# A helical minibinder against a stage 0 sporulation protein A homolog

## The starting design and its pose

The starting design is a 66-residue helical minibinder. Its target is a stage 0 sporulation protein A homolog from Bacillota, possibly a single domain of it.

Target sequence: MLALICDDLAEDRRVLAEYCDRYGKEKKLKIQTLQYENAGALLQNKDVLKADILFLDIYMEGASGIDAAKILRGKGYKGTLIFTTTSREHYAEGFDLAAAHYLIKPISWEAFCKAAGRCNKITELEKKSIRVNIGRSELNVDVEGIRYIEVYGHKTIINTLRGEINVTQSLAALEQVLPRDSFLKCYRCFLINMNHVQRIEGDSFLMKDNREIPISRDNRVQIKSRYLDYMFSKMEEEKC

Starting binder: QAVLSEEARELLREFYREFKEFFDNGDPEELRELAEDLRKQFADLANGEDREFFEEFVNVMENFFR

Folding the sequences together gives this model.
Amino acid sequence: MLALICDDLAEDRRVLAEYCDRYGKEKKLKIQTLQYENAGALLQNKDVLKADILFLDIYMEGASGIDAAKILRGKGYKGTLIFTTTSREHYAEGFDLAAAHYLIKPISWEAFCKAAGRCNKITELEKKSIRVNIGRSELNVDVEGIRYIEVYGHKTIINTLRGEINVTQSLAALEQVLPRDSFLKCYRCFLINMNHVQRIEGDSFLMKDNREIPISRDNRVQIKSRYLDYMFSKMEEEKC
Amino acid sequence: QAVLSEEARELLREFYREFKEFFDNGDPEELRELAEDLRKQFADLANGEDREFFEEFVNVMENFFR
């Protein structure tokens, strides 16, 4: 993953490079950074269009970051654009350039993480996985590959695209670490991934592997409402 | 996954807003009527992929209280 940092102040470039390194270590991502002290140097880079993230200072000596961003978008830059600035004056112009976020100096770690989290490439590379215990061993399980999780007897069984995994964690423990926007406890012994639902069939979810999973009688209305909200949310994500 | 047409998206946005109003304070019979109206409006717009997503959306609405 390639991040470019363009800022005329060396300290500001260093802070962003350190945040990129820290973020990469915490998220287990390889983030290479390249630094540029002005827009001219940035625009002469023949690989600038291949960058996944561009951190661009608005107020630089010579050409502004806004002008540089216009040039790059005009040349077909499709990566994430994050402006850095001391003021909020250029928010409307950033919207027109499809900027992912603004970072107001001095840049906090929290603000950096929010901006980085808006990067589509980082989101793809952060493929969510959970650590599970199989006896004494640990395994990373791809969250997108989980169809549903079942408690049967005393066993917690994760049903995945690659097979079933018998884990030592409880269903409640797994629910706490799985994304709430895609995972739904629809019955006492079941946690489903709504991305793997084919349809509602009567009082059950029909999963894409043709498993029928019951919907709790007590919470049926809320569970069906949650699934409808998920369908709408997914529709909005696909509009690009 | 299906990519919905702009017409289908806008119509679903309107019905989703109405559904959320009914969910909070609505009568189940009114929700069933809303689903029937959505089905009628989509009858002329649906292609194959829009139809599948739309029909599941309507299916959830029609059977919400069952």
């Amino acid at each position: 993953m390639l991040a470019l940092i363009c800022d005329d102040l060396a300290e500001d470039r260093r802070v962003l490079a350190e945040y990129c390194d820290r973020y990469g270590k915490e998220k287990k991502l390889k983030i290479q950074t390249l630094q540029y002290e002005n827009a001219g140097a940035l625009l002469q880079n023949k690989d600038v269009l291949k960058a996944d993230i561009l951190f661009l200072d608005i107020y630089m000596e010579g050409a502004s970051g806004i002008d540089a961003a216009k040039i790059l978008r005009g040349k077909g830059y499709k990566g994430t654009l994050i402006f850095t600035t001391t003021s909020r004056e250029h928010y409307a112009e950033g919207f027109d350039l499809a900027a992912a976020h603004y970072l107001i100096k001095p840049i906090s770690w929290e603000a950096f993480c929010k901006a980085a989290g808006r990067c589509n490439k980082i989101t793809e590379l952060e493929k969510k996985s959970i650590r599970v215990n199989i006896g004494r061993s640990e395994l990373n399980v791809d969250v997108e590959g989980i169809r549903y999780i079942e408690v049967y007897g005393h066993k917690t069984i994760i049903n995945t695209l690659r097979g079933e995994i018998n884990v030592t964690q409880s269903l409640a423990a797994l629910e706490q670490v799985l994304p709430r926007d895609s995972f739904l406890k629809c019955y006492r012994c079941f946690l489903i991934n709504m991305n793997h639902v084919q349809r509602i069939e009567g009082d059950s979810f029909l999963m894409k592997d043709n498993r029928e999973i019951p919907i709790s009688r007590d919470n049926r209305v809320q569970i069906k409402s949650r699934y409808l909200d998920y369908m709408f949310s997914k529709m909005e994500e696909e509009k690009c | 996954q299906a990519v919905l047409s702009e017409e289908a998206r806008e119509l679903l946005r309107e019905f989703y807003r109405e559904f959320k109003e009914f969910f909070d304070n609505g009568d189940p019979e009114e929700l069933r009527e809303l689903a029937e109206d959505l089905r009628k409006q989509f009858a002329d717009l649906a292609n194959g992929e829009d139809r599948e997503f739309f029909e599941e959306f309507v299916n959830v609405m029609e059977n919400f209280f069952r």

All structures and binding effects described here are computed, and none is an experimental measurement.

Binder helices 1 and 3 lie against a helix near the target's C-terminus, covering its nonpolar V221, Y227, L228, M231, F232 and M235. The binder's R13 and K20 form salt bridges with target E236 and D229, respectively, and helix 3 also reaches a strand at target R199 and I200. Each trial mutates one binder residue in the running best, initially the starting design, and is judged against it.

## The N-terminus and the two contact helices

Trial 1 changes Q to F at position 1, where the glutamine only grazes target E238. Predicted binding is weaker, and the complex is no longer modelled with confidence. An aromatic ring may be ill suited to this acidic neighbor, but so marginal a contact explains little.

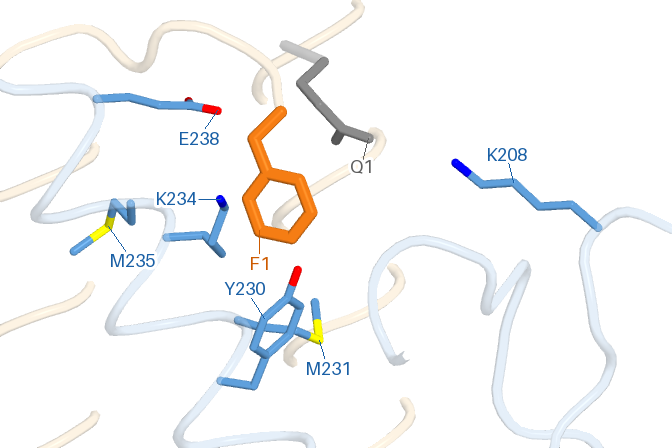
Q to F at position 1 near target K234, M235 and E238, with the old side chain gray, the new one orange and target residues blue. The close-ups each come from a single predicted structure, whose polar contacts are dashed; the discussion ignores those that don't recur across predictions.

Trial 2 substitutes Y to F at position 16 in helix 1. The tyrosine hydrogen bonds to target D229 and leans against F232. The mutation is computed to be unfavorable, and no reliable pose emerges. Phenylalanine keeps the ring but lacks the hydroxyl, which suggests that the bond to D229 matters.

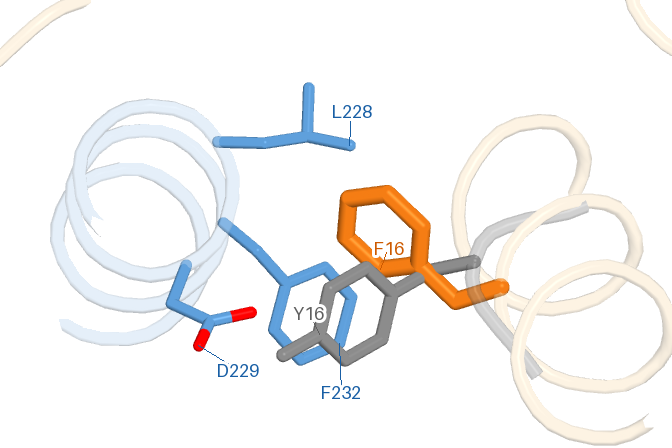
Y to F at position 16, overlaid on the earlier design's pose, with target L228, D229 and F232.

Trial 3 makes the mutation F to L at position 53 in helix 3, where the ring rests on target M231 and M235. Predicted binding is much stronger, and the variant becomes the running best. L53 retains both methionines and adds target K234. In binder helix 1, L12 gains target F232 and Y16 gains L228, although R9 loses its contacts with M235 and K239, and E6 approaches the like-charged E238. The smaller leucine may let both helices settle more closely onto the nonpolar surface.

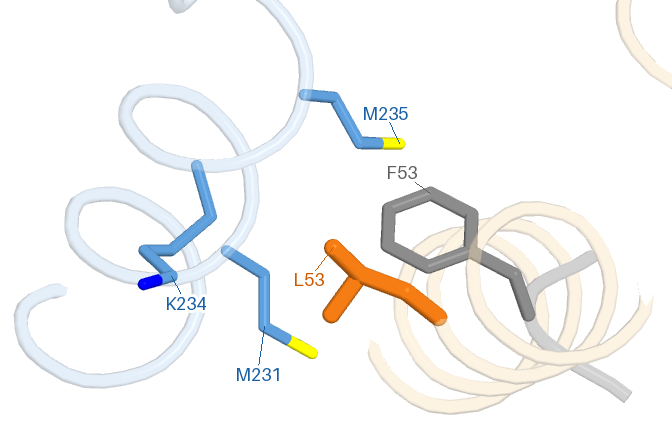
F to L at position 53 beside target M231, K234 and M235.

Trial 4 repeats Y to F at position 16, now with L53 present. Here the tyrosine contacts target L228, D229 and F232, hydrogen bonding to both the side chain and backbone of D229. The variant scores far below the running best, and its placement is uncertain. Losses in both backgrounds point to the hydroxyl as a polar anchor.

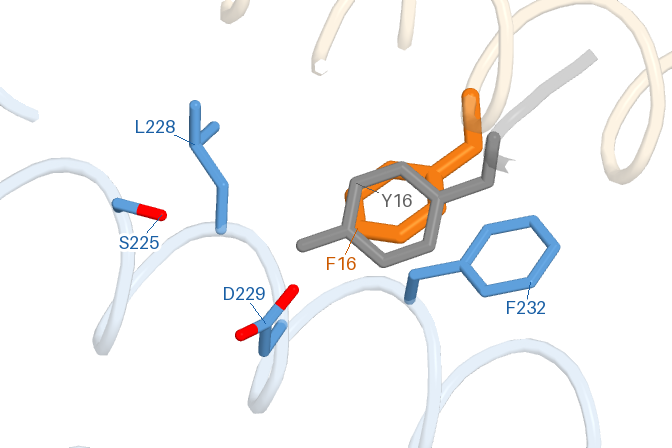
Y to F at position 16 with target S225, L228, D229 and F232.

Trial 5 exchanges R to Y at position 13, whose arginine lies across target F232 and forms a salt bridge with E236. The mutation is predicted to be strongly deleterious, leaving no dependable model of the complex. Tyrosine could in principle meet F232, but it cannot supply the positive charge that E236 probably favors.

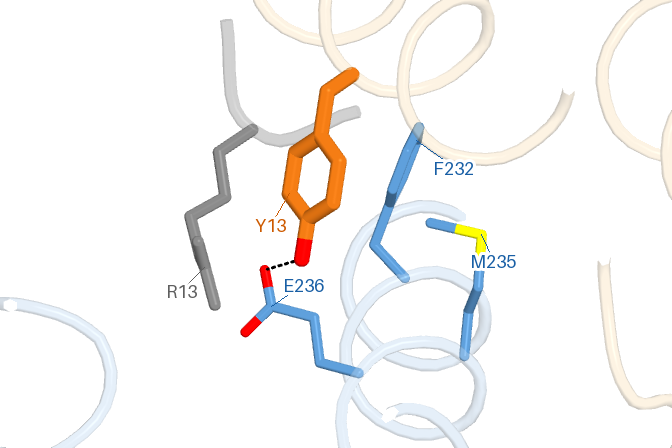
R to Y at position 13 near target F232, M235 and E236.

Trial 6 introduces E to D at position 56. The glutamate contacts target R199, Y227 and M231 and hydrogen bonds to Y227 and the backbone of I200. Predicted binding is sharply reduced, and the binder cannot be placed confidently. Aspartate keeps the charge but is one methylene shorter, likely too short to reach the same partners.

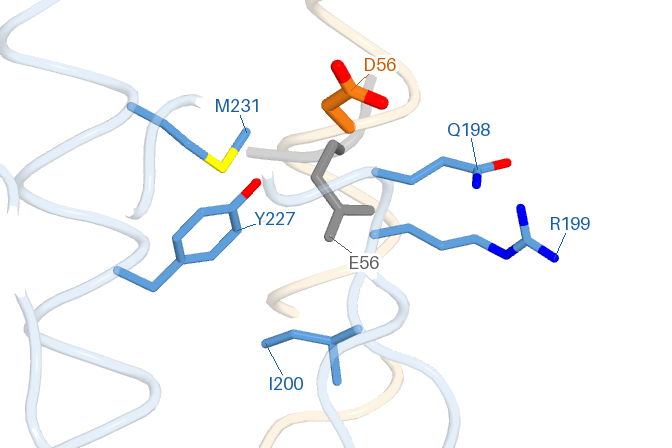
E to D at position 56 with target R199, I200, Y227 and M231.

## The C-terminal loop and peripheral positions

Trial 7 changes F to V at position 64, just beyond helix 3, where the ring spans target V221, K224, S225 and L228. Predicted binding is greatly improved, and V64 joins L53 in the running best. Valine touches only K224 and L228, while the binder's V60 picks up target K224 and its F65 picks up V221. A compact side chain appears to leave its neighbors room to approach.

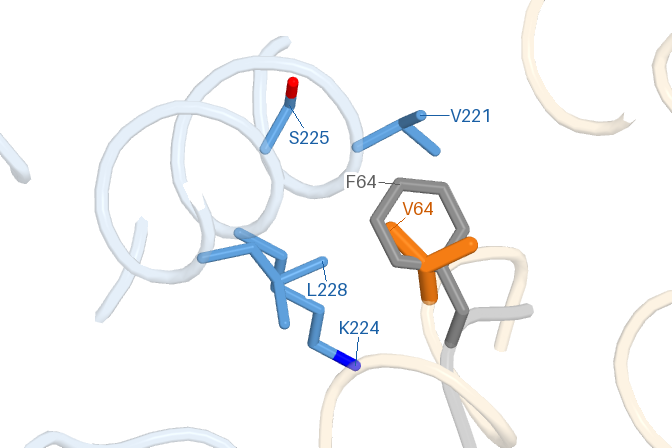
F to V at position 64 against target V221, K224, S225 and L228.

Trial 8 tests A to N at position 2, which has no consistent contact with the target. Predicted binding is essentially unchanged, so alanine stays. The asparagine merely brushes target K239, probably too lightly to matter.

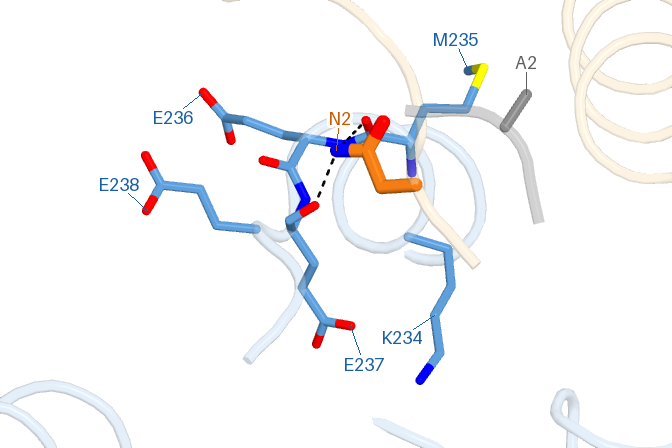
A to N at position 2, with the old binder overlaid on the new pose, near target residues K234 to E238.

Trial 9 makes the mutation D to E at position 24, a helix 1 residue with no lasting target contact. This variant scores far below the running best. The glutamate also stays clear of the target, yet the binder's L53 loses target K234 and its V60 loses K224. The effect is presumably indirect, perhaps through the end of helix 1, and the contacts do not reveal its cause.

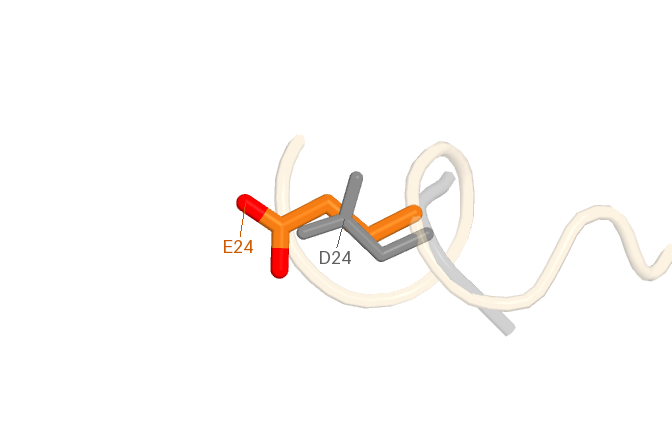
D to E at position 24, with no target residue close enough to draw.

Trial 10 substitutes L to I at position 31 in helix 2, away from the interface. The mutation is computed to be favorable, and the running best now carries I31, L53 and V64. Isoleucine does not engage the target either. Altered packing within the binder is possible, but the interface offers no explanation.

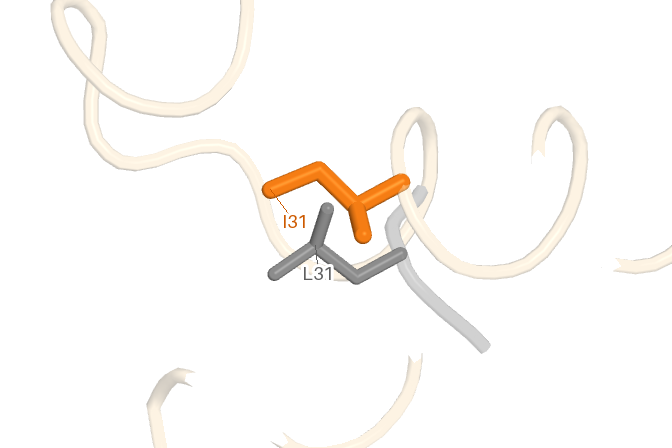
L to I at position 31, with no target residue within drawing range.

## Helix 3 and its adjoining loop

Trial 11 introduces V to L at position 60. The valine nestles among target I200, K224, Y227, L228 and M231. Predicted binding is much weaker. Leucine keeps all of these except K224, while the binder's L53 loses target M231 and K234 and its F54 loses M235. The extra bulk probably props helix 3 away from the surface.

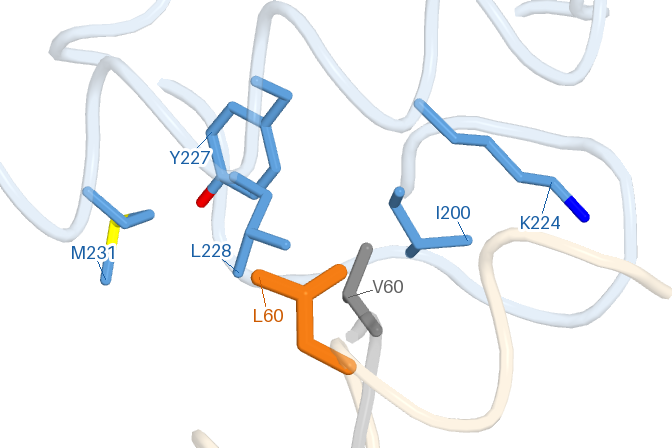
V to L at position 60 among target I200, K224, Y227, L228 and M231.

Trial 12 changes F to K at position 57, where the ring covers target L228, M231, F232 and M235. The mutation is predicted to be strongly deleterious, and no trustworthy pose is found. Lysine would bring a charge into the middle of this nonpolar patch, likely at a high cost in desolvation and packing.

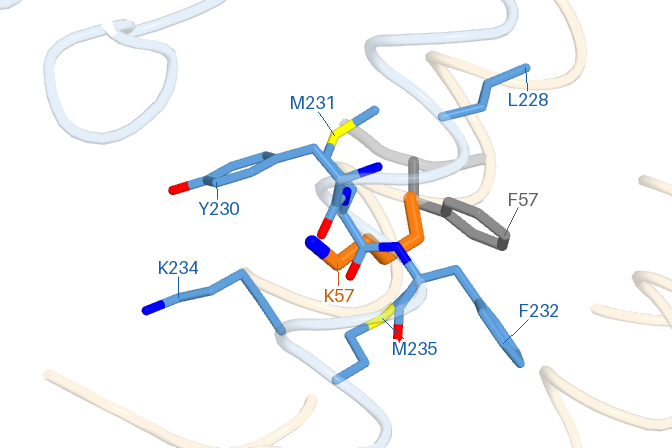
F to K at position 57, overlaid on the earlier design's pose, with target L228, M231, F232 and M235.

Trial 13 tries V to M at position 64, where the valine in the current model touches target L228. Predicted binding is reduced. Methionine extends to K224 and S225 as well, as the original phenylalanine does. Both larger residues score below valine, suggesting that compact fit matters more here than reach.

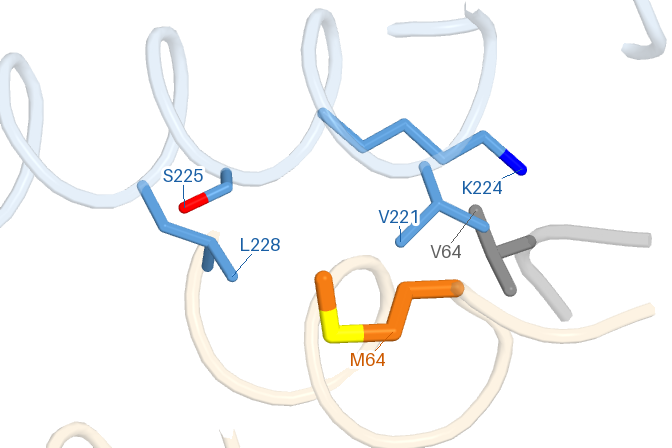
V to M at position 64 beside target V221, K224, S225 and L228.

## The binder's N-terminal region and the target strand

Trial 14 exchanges L to Q at position 11, a helix 1 residue that does not regularly meet the target. The mutation is predicted to be neutral and is not carried forward. Glutamine likewise stays off the interface, which may be why a polar residue is tolerated.

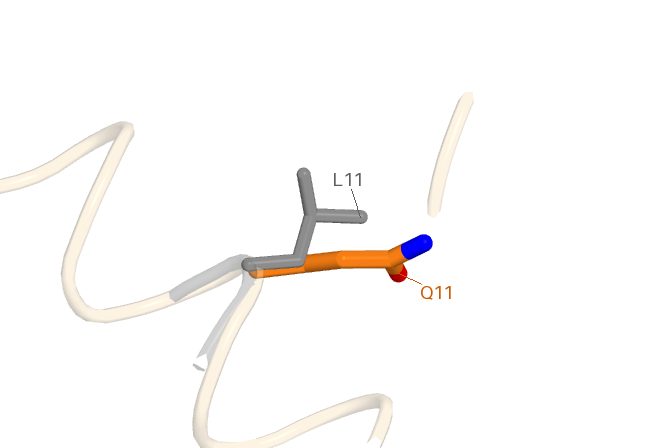
L to Q at position 11, with no target residue near enough to show.

Trial 15 revisits A to N at position 2, where the alanine now skims target K239. The variant scores about level with the running best, which is retained. Asparagine forms no persistent contact, consistent with a loosely engaged terminus.

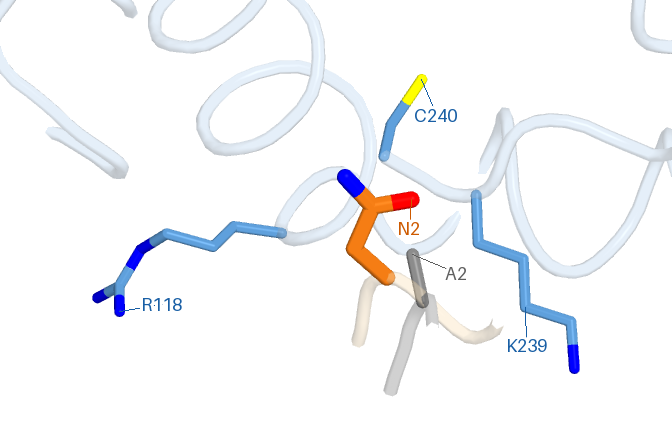
A to N at position 2 near target R118, K239 and C240.

Trial 16 substitutes E to F at position 56. The glutamate still lies against target R199, Y227 and M231, with hydrogen bonds to Y227 and the I200 backbone. The mutation is computed to be highly unfavorable, and the pose becomes unreliable. Phenylalanine can make neither bond. Together with the aspartate result, this suggests a need for both a polar tip and sufficient length.

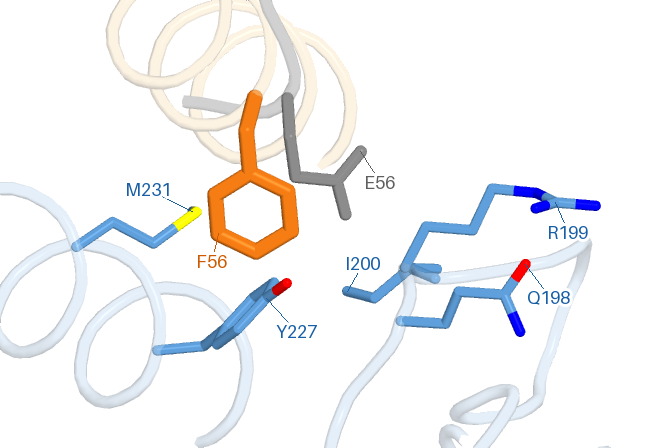
E to F at position 56, overlaid on the earlier design's pose, with target R199, I200, Y227 and M231.

## The final interface and what the target favors

The best design overall is that of trial 10, combining L to I at position 31, F to L at position 53 and F to V at position 64. Its predicted binding is much stronger than that of the starting design, and its interface is modelled with confidence.

Final binder: QAVLSEEARELLREFYREFKEFFDNGDPEEIRELAEDLRKQFADLANGEDRELFEEFVNVMENVFR

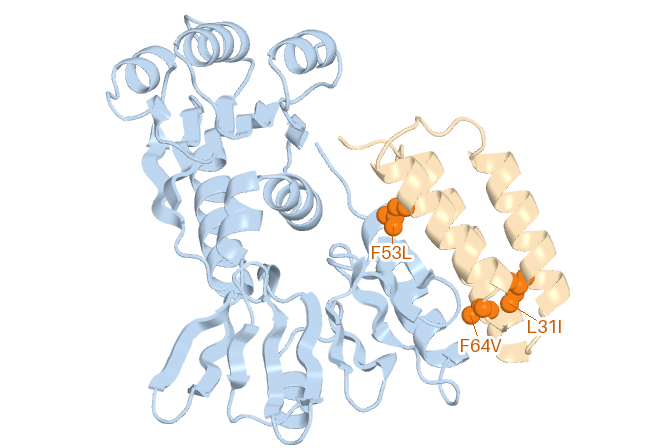
The final complex, with the target pale blue, the binder pale orange and side chains that differ from the start as orange spheres.

The predictions favor a closely fitted nonpolar face over target L228, M231, F232 and M235. On the binder, this means keeping the large hydrophobic F57 at the center, with modest aliphatic residues along the same face: leucine at 53 and valine at 60 and 64. Around these, the predictions favor the binder's Y16 for its hydroxyl toward target D229, R13 for its charge toward E236, and E56 for its reach to Y227 and the I200 backbone.

The changes to avoid are added bulk at binder positions 53, 60 and 64, a charged lysine at 57, loss of the polar groups at 13, 16 and 56, and a shorter acid at 56. At the periphery, positions 2 and 11 tolerate the polar residues tried. The predictions also prefer glutamine to phenylalanine at 1, aspartate to glutamate at 24 and isoleucine to leucine at 31, so even positions with little or no target contact should not be assumed free to vary.